An arginine projects from a helix in the middle of this site, with more arginines, a hydrophobic patch and a pair of short strands around it. The target is an ArsR family transcriptional regulator from Betaproteobacteria, and the binder is an antibody Fv. Every structure and outcome here is computed, and none has been tested by experiment.

Target sequence: MSEANLSTSSTAEASYEPWVSPDQAEVHFILERASRYFSLLAEPARLRILQAVCDKECSVQEIVGQTSLPQPNVSRHLSLLFNAGVLSRRRDGTFVFYKVSDPLVTQLCRTVCVHLATSALAKPSVV

Starting antibody: VH: EVQLVESGGGLVQPGGSLRLSCAASGFTLDGAIMHWVRQAPGKGLEWVASIDVFVDDTYYADSVKGRFTISADTSKNTAYLQMNSLRAEDTAVYYCAREELSFLGVDLAYWGQGTLVTVSS VL: DIQMTQSPSSLSASVGDRVTITCRASQSIGFFLAWYQQKPGKAPKLLIYSADILQSGVPSRFSGSRSGTDFTLTISSLQPEDFATYYCQQGGSSFRDTFGQGTKVEIK

This is the structural model for those sequences.
């Protein structure tokens, strides 16, 4: 048997790269980042906060009142949404106001909520 | 380079008061979220207080609420912890720390070297 | 408040061993968990944030993972400089942070 053979006459540098193709590596990186970004929306408290500020600029106290969440929770969620670029904020005297700065997120949330509501409304009662 | 330097620790009797300072450099405190975390001798880490400097909101652990006050002076780029009605169980090394400003976490990426507070009679 | 149950409280290991430390959250905290290393007389040093993302400058032998409310720090091949105390921390749902009680990793 055998055969062998032989000849690696070329200078074989073993391919050093443990290669995922560049396209696959880019997709994986984007999907990991996207997963963490969607995690902002996977928390009902953050969705309720987004609903409170989607149409108008709100102070922290207005959001607390509208959501009935404890202030430390509201403030933490606002800081995360601000750091993600979903919300912007401004100081006016002793008050701080938040508003949506990236409409992509609110449009995504609205689209999903309309779809779910439409699906729930399209499923009539048992009779 | 971000640096945090605590000062103001020392020996104090029960019921006494002490003010800790955390001088910041390499960033401006305006917009930062700053924390105080303490560690009693031979014990673990305990969160004490936080301030969201831009909003000027403060938060406290139940063990210190009503006795400690966190504040920030952006003109001096310095955070403070005013500690009143000190008790023996407040004896600890006190660290200041700054959050990394991201949506990926609420992690304390930057720490000072700590300042020791000893409360004893 | 959210309690972080960290285990074991201490362990002994040799250079080259694989070491695993766990934290369990009393309720959902998503990915908002960080791991810190602390050596005697020093401030804590951030190792891992967002449950599994390695902080810049931390060796690749450190890794984090999450399964629901269970979080794991793994050191794949323990080095002499890794003998330290390790802490987990959460704070992503409220400004009321909580640390685990710590795990001391000692030389065998």
């Amino acid at each position: 048997m055998s055969e062998a053979n032989l000849s690696t006459s070329s200078t074989a540098e073993a391919s050093y790269e443990p290669w995922v193709s560049p396209d696959q590596a880019e997709v994986h990186f984007i999907l990991e980042r996207a997963s963490r970004y969607f995690s902002l929306l996977a928390e009902p408290a953050r969705l309720r906060i987004l609903q409170a500020v989607c149409d108008k600029e709100c102070s922290v106290q207005e959001i607390v009142g509208q959501t009935s969440l404890p202030q430390p929770n509201v403030s933490r969620h606002l800081s995360l949404l601000f750091n993600a670029g979903v919300l912007s904020r401004r100081r006016d005297g002793t008050f701080v106001f938040y508003k949506v700065s990236d409409p992509l997120v609110t449009q995504l949330c609205r689209t999903v909520c309309v779809h779910l509501a439409t699906s729930a409304l399209a499923k009539p009662s048992v009779v | 380079e971000v640096q945090l330097v605590e000062s103001g620790g020392g020996l104090v009797q029960p019921g006494g008061s002490l003010r800790l300072s955390c001088a910041a450099s390499g960033f401006t405190l305006d917009g930062a979220i700053m924390h105080w975390v303490r560690q009693a001798p031979g014990k673990g880490l305990e969160w004490v207080a936080s301030i969201d400097v831009f909003v000027d909101d403060t938060y406290y652990a139940d063990s210190v609420k009503g006795r400690f006050t966190i504040s920030a002076d952006t003109s001096k780029n310095t955070a403070y912890l005013q500690m009143n009605s000190l008790r023996a169980e407040d004896t600890a090394v006190y660290y200041c720390a700054r959050e990394e400003l991201s949506f990926l976490g609420v992690d304390l990426a930057y720490w000072g070297q700590g300042t020791l507070v000893t409360v004893s009679s | 408040d959210i309690q972080m149950t960290q285990s074991p409280s201490s362990l002994s290991a040799s250079v080259g061993d694989r070491v695993t430390i766990t934290c369990r959250a009393s309720q959902s905290i998503g990915f908002f968990l960080a791991w810190y290393q602390q050596k005697p007389g020093k401030a804590p040093k951030l190792l891992i944030y967002s449950a599994d993302i390695l902080q810049s400058g931390v060796p690749s032998r450190f890794s984090g993972s999450r399964s629901g409310t269970d979080f794991t720090l793994t050191i794949s091949s323990l080095q002499p400089e890794d003998f330290a105390t390790y802490y987990c921390q959460q704070g992503g749902s409220s400004f009321r942070d909580t640390f685990g009680q710590g795990t001391k990793v000692e030389i065998k």

Numbering runs sequentially along each chain. Antibody residues are marked heavy-chain or light-chain, and unmarked residues are the target's. That central arginine, R76, starts out salt-bridged to heavy-chain E99. The starting antibody is the current lead until a mutant outperforms it.

Q: What happens with heavy-chain F54A and E100G?

A: Predicted affinity is far lower, and no reliable pose emerges. In the lead, heavy-chain F54 in CDR-H2 lies against R89, R90 and V96, while heavy-chain E100 makes no lasting contact. Losing the ring could matter, but so could loosening CDR-H3 with a glycine.

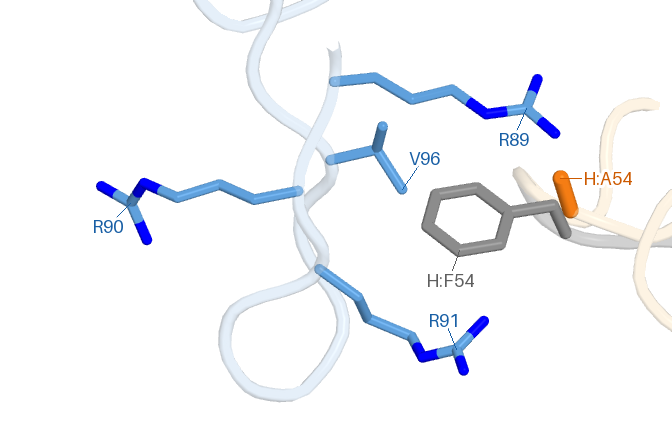
Heavy-chain F54A laid onto the lead's pose near R89, R90, R91 and V96, with the old side chain gray, the new one orange and target residues blue. Only one of the repeated predictions is pictured each time, with dashes for its possible hydrogen bonds; the text goes by what most predictions agree on, which may be fewer bonds.

Q: How about heavy-chain I33T with G105L?

A: The pair is predicted to impair binding severely, leaving the pose uncertain. Heavy-chain I33 in CDR-H1 only grazes R76 and S79, and heavy-chain G105 in CDR-H3 only grazes L80. Such faint contacts do not explain the loss, though altered loop shape might.

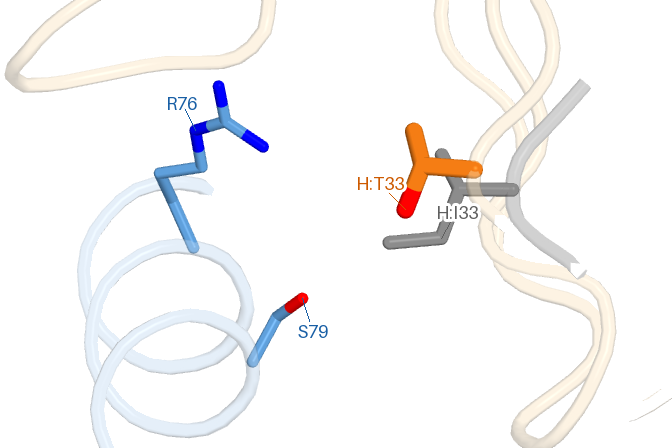
Heavy-chain I33T beside R76 and S79.

Q: Suppose we combine heavy-chain F103Y and light-chain S50Y?

A: Predicted affinity drops steeply, with no dependable placement on the target. The lead's heavy-chain F103 nestles among R36, Y37, L40 and A84, and light-chain S50 in CDR-L2 hydrogen-bonds to R36. A ring in place of that small serine may crowd the arginine, but this mutant cannot separate the changes.

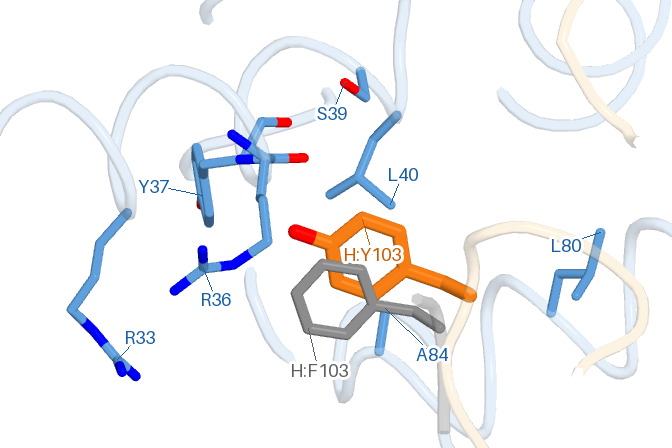
Heavy-chain F103Y among R36, Y37, L40 and A84.

Q: What do heavy-chain I33S and light-chain D52Y do?

A: They are predicted to impair binding greatly, and the complex does not settle into a clear pose. Light-chain D52 forms a salt bridge with R36 that neutral tyrosine cannot reproduce. Yet heavy-chain I33, at the margin of R76 and S79, again becomes small and polar, so either change could be responsible.

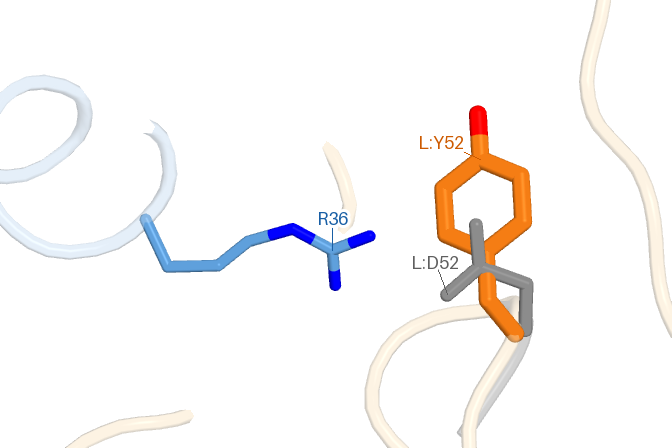
Light-chain D52Y near R36, laid onto the lead's pose.

Q: What about heavy-chain D30S and G31R, in CDR-H1?

A: Predicted affinity is about the same, so the lead stays. Neither aspartate nor serine at heavy-chain 30 holds a steady contact. The new arginine puts positive charge near R89, which glycine only brushed. Heavy-chain V55 gains a backbone hydrogen bond to R91 as heavy-chain F54 loses R90, so small gains and losses may cancel.

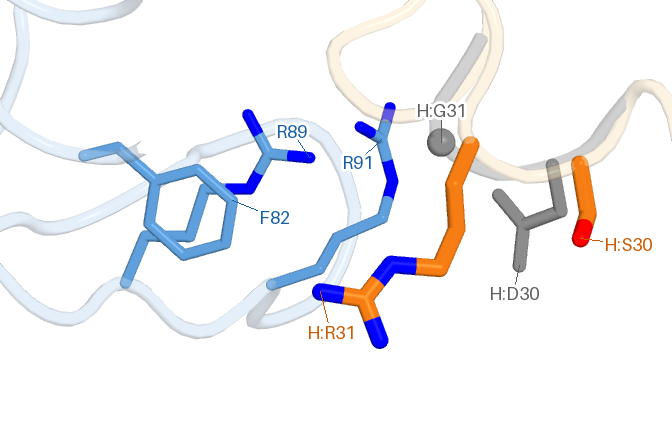
Heavy-chain G31R and D30S near F82, R89 and R91.

Q: Where do light-chain F31R and S50T take us?

A: To lower predicted affinity, and a different pose. Light-chain F31 in CDR-L1 rested against R36, whereas the arginine forms a salt bridge and a backbone hydrogen bond with E26. The threonine keeps none of serine's hydrogen bonds to R36. The new charge pair apparently does not compensate for the old arrangement.

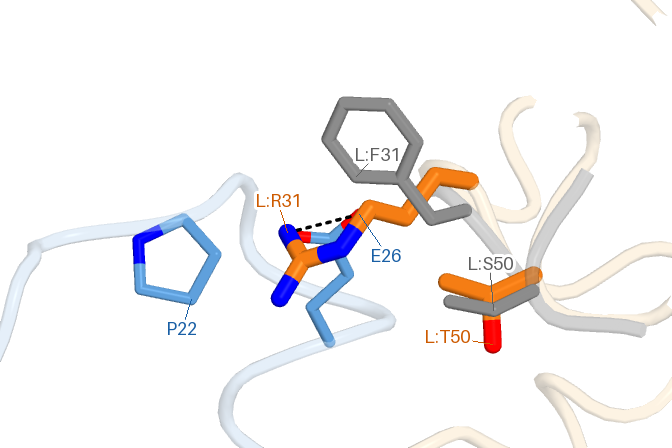
Light-chain F31R and S50T with P22 and E26, the old binder laid onto the new pose.

Q: What follows from heavy-chain Y59F and L104P with light-chain D97E?

A: This mutant is predicted to improve binding and becomes the current lead. Light-chain D97 in CDR-L3 scarcely reached R76, but the longer glutamate forms a salt bridge with it. Heavy-chain F59 keeps tyrosine's contact with P72 and packs against S75 instead of hydrogen-bonding to it, while heavy-chain D57 moves its hydrogen bond from Q71 to S75. Proline meets R36 as leucine did, though heavy-chain S102 lets go of N83 and light-chain F31 of R36. The salt bridge is a plausible source of the gain, but no change is isolated.

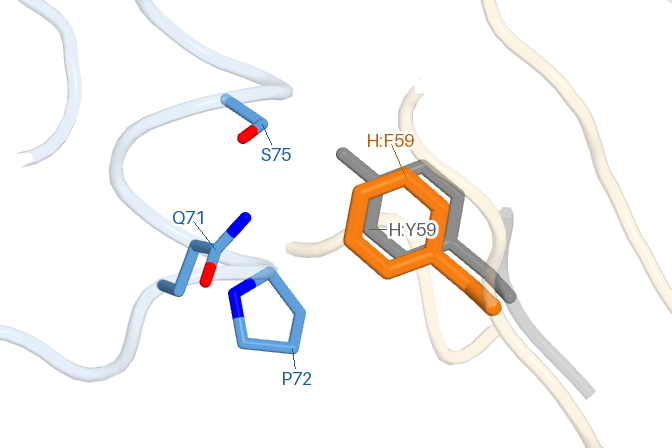
Heavy-chain Y59F beside Q71, P72 and S75.

Q: From this lead, what about heavy-chain L101Y and F103Y, in CDR-H3?

A: Predicted affinity is essentially unchanged, and neither change is kept. Heavy-chain L101 hardly met N83, while its replacement covers L80, N83 and A84. Heavy-chain Y103 retains phenylalanine's contacts, adds Y37 and hydrogen-bonds to the backbone of R36 and Y37. However, heavy-chain V106 comes away from R76 and L80, perhaps offsetting those additions.

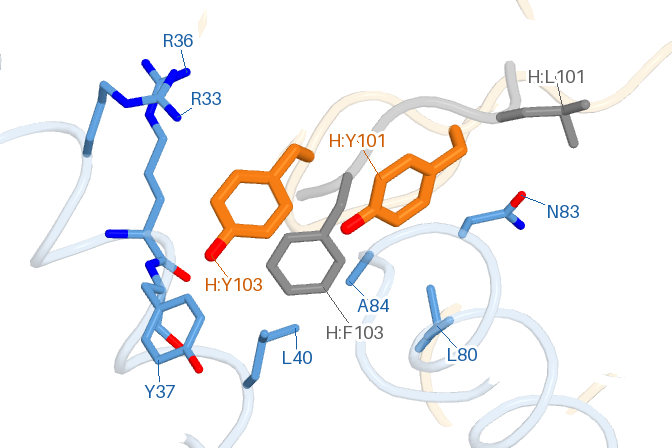
Heavy-chain F103Y and L101Y near R36, Y37, L40, L80, N83 and A84.

Q: How does the antibody respond to heavy-chain V55I and light-chain S93T?

A: The pair is predicted to impair binding. Isoleucine keeps valine's contact with V96 and also reaches R89, while threonine in CDR-L3 preserves the backbone hydrogen bond to N73. These contacts leave the decline unexplained.

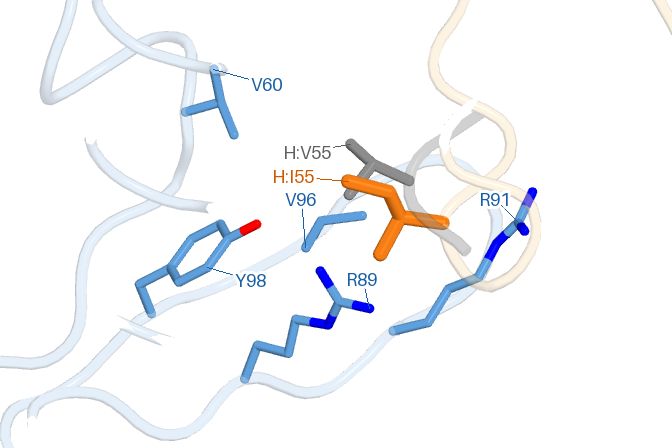
Heavy-chain V55I near R89, R91 and V96.

Q: And heavy-chain F103Y together with P104L?

A: Predicted affinity is higher, and this becomes the current lead. Where phenylalanine touched R36, L40 and A84, tyrosine lies against Y37, L40 and A84. The restored leucine meets R36 as proline did. Heavy-chain S102 regains N83, and light-chain F31 and S50 regain contacts with R36, although heavy-chain V106 loses L80. Removing proline may let the loop reseat, but the credit belongs to the pair. Since tyrosine can fit here, light-chain S50Y looks the likelier cause of the earlier collapse.

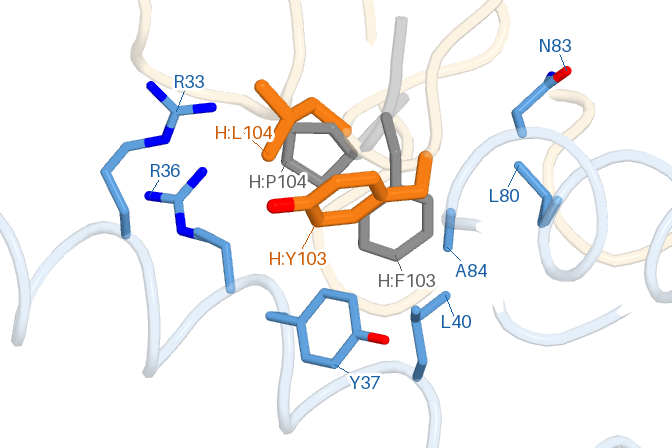
Heavy-chain F103Y and P104L near R36, Y37, L40 and A84.

Q: What if we make heavy-chain S102Y and V106N?

A: These changes are predicted to impair binding. The serine's backbone hydrogen bond to N83 gives way to a glancing touch from tyrosine. Asparagine still lies against R76, as valine did, but light-chain F31 and S50 lose contacts with R36. That suggests a disturbance in CDR-H3 can spread across the interface.

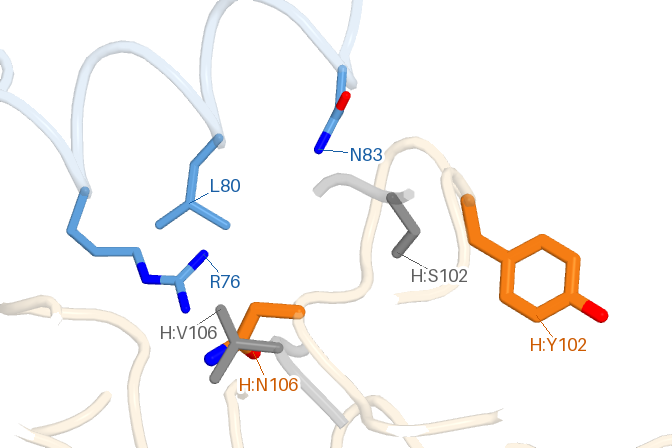
Heavy-chain V106N and S102Y with R76, L80 and N83.

Q: How do heavy-chain G31F, F54A and L101T fare?

A: Predicted affinity is lower. Heavy-chain F54 spanned R89, R90, R91 and V96, whereas alanine merely skims R89 and R91. The new phenylalanine finds no steady partner where glycine brushed R89. Threonine packs against L80 and N83, which leucine did not, but backbone hydrogen bonds to N83 and N73 go, as does the lead's salt bridge from heavy-chain D30 to R91. Weaker coverage of the strands probably contributes.

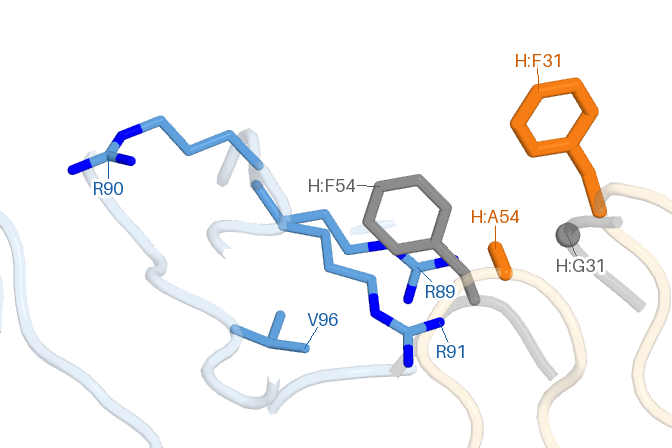
Heavy-chain F54A and G31F near R89, R90, R91 and V96.

Q: What if heavy-chain F54A comes with V106L instead?

A: Predicted affinity falls a long way. Alanine keeps the backbone hydrogen bond to R91 but none of the ring's packing, while leucine meets R76 as valine did. Heavy-chain D30, D57 and S102 lose their links to R91, S75 and N83. Every mutant with heavy-chain F54A has lost ground, which implicates the ring, although it is never removed alone.

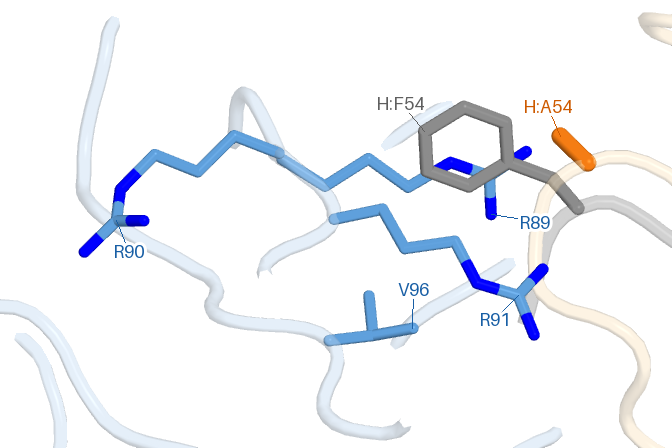
Heavy-chain F54A beside R89, R90, R91 and V96.

Q: What comes of light-chain F31Y, G91Y and S94L?

A: Together they are predicted to impair binding sharply. Light-chain Y31 still rests on R36. In CDR-L3, however, glycine's backbone hydrogen bond to R76 becomes a packing contact from tyrosine, and leucine barely reaches N73, to which serine hydrogen-bonded. The heavy chain gains contacts at S79 and L80 but loses others at S75, N83 and A84. Bulk seems a poor substitute for close polar contacts here.

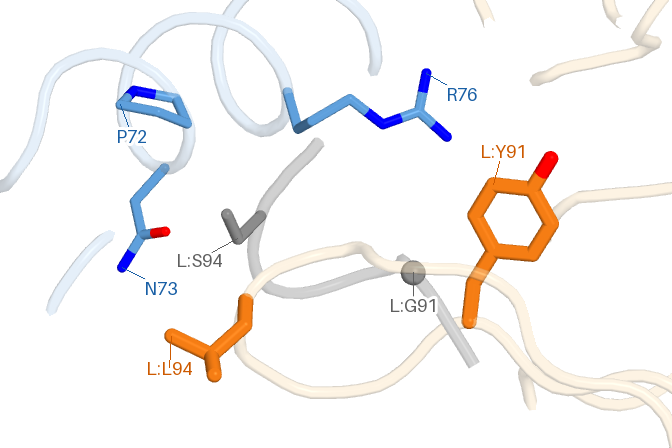
Light-chain S94L and G91Y near P72, N73 and R76.

Q: Consider heavy-chain S102Q with light-chain G92Q and S93T. What happens?

A: Predicted affinity is much lower, with no trustworthy pose. In the lead, the heavy-chain and light-chain serines make backbone hydrogen bonds to N83 and N73 respectively. Light-chain G92 sits just within reach of R46, R76, H77 and L80, where glutamine may not fit. Any of the changes could contribute.

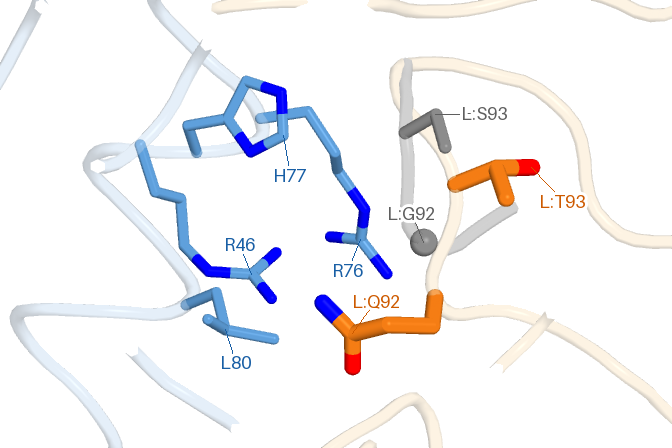
Light-chain G92Q and S93T near R46, R76, H77 and L80.

Q: What is the effect of light-chain F31L and F95W?

A: They are predicted to impair binding heavily, and the pose cannot be resolved. The lead's light-chain F31 lies against R36, while light-chain F95 packs against S75 and R76 and shares a backbone hydrogen bond with P72. Leucine may lack the flat face that suits arginine, or tryptophan may be too large.

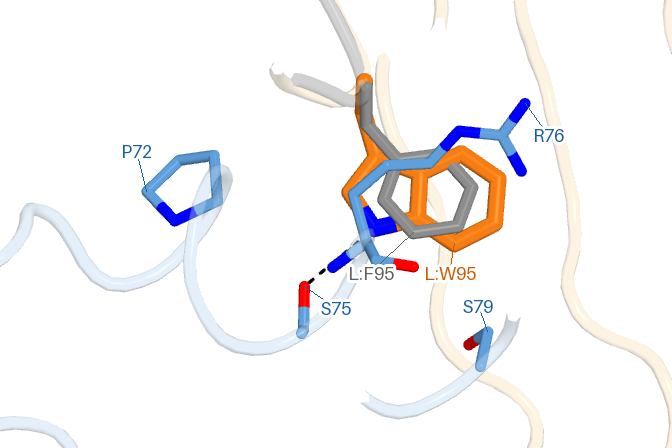
Light-chain F95W beside P72, S75, R76 and S79.

The best design overall carries heavy-chain Y59F and F103Y and light-chain D97E, with heavy-chain L104 restored. Its predicted affinity is higher than the starting antibody's, and its modelled interface is moderately confident.

Final antibody: VH: EVQLVESGGGLVQPGGSLRLSCAASGFTLDGAIMHWVRQAPGKGLEWVASIDVFVDDTFYADSVKGRFTISADTSKNTAYLQMNSLRAEDTAVYYCAREELSYLGVDLAYWGQGTLVTVSS VL: DIQMTQSPSSLSASVGDRVTITCRASQSIGFFLAWYQQKPGKAPKLLIYSADILQSGVPSRFSGSRSGTDFTLTISSLQPEDFATYYCQQGGSSFRETFGQGTKVEIK

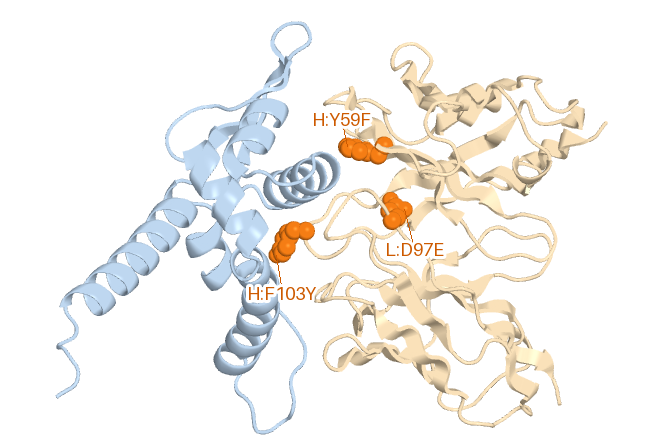
The final complex, with the target pale blue, the binder pale orange and side chains that differ from the start as orange spheres.

What does this target want? The predictions favor meeting its arginines with both acids and nonpolar surfaces. R76 takes heavy-chain E99 and light-chain E97, flanked by heavy-chain V106 and light-chain F95. R36 takes light-chain D52, a small hydrogen-bonding light-chain S50, and packing from light-chain F31 and heavy-chain L104. They also favor aromatic rings at heavy-chain 54 over R89 to R91 and V96, at heavy-chain 59 against P72 and S75, and at heavy-chain 103 among Y37, L40 and A84.

Small residues are favored at light-chain 91 to 94, close to N73 and R76, and at heavy-chain 102, beside N83. The predictions argue against adding bulk there, stripping the ring from heavy-chain 54, shrinking heavy-chain I33 or disturbing the partners of R36. Because every mutant combines changes, these preferences remain inferences.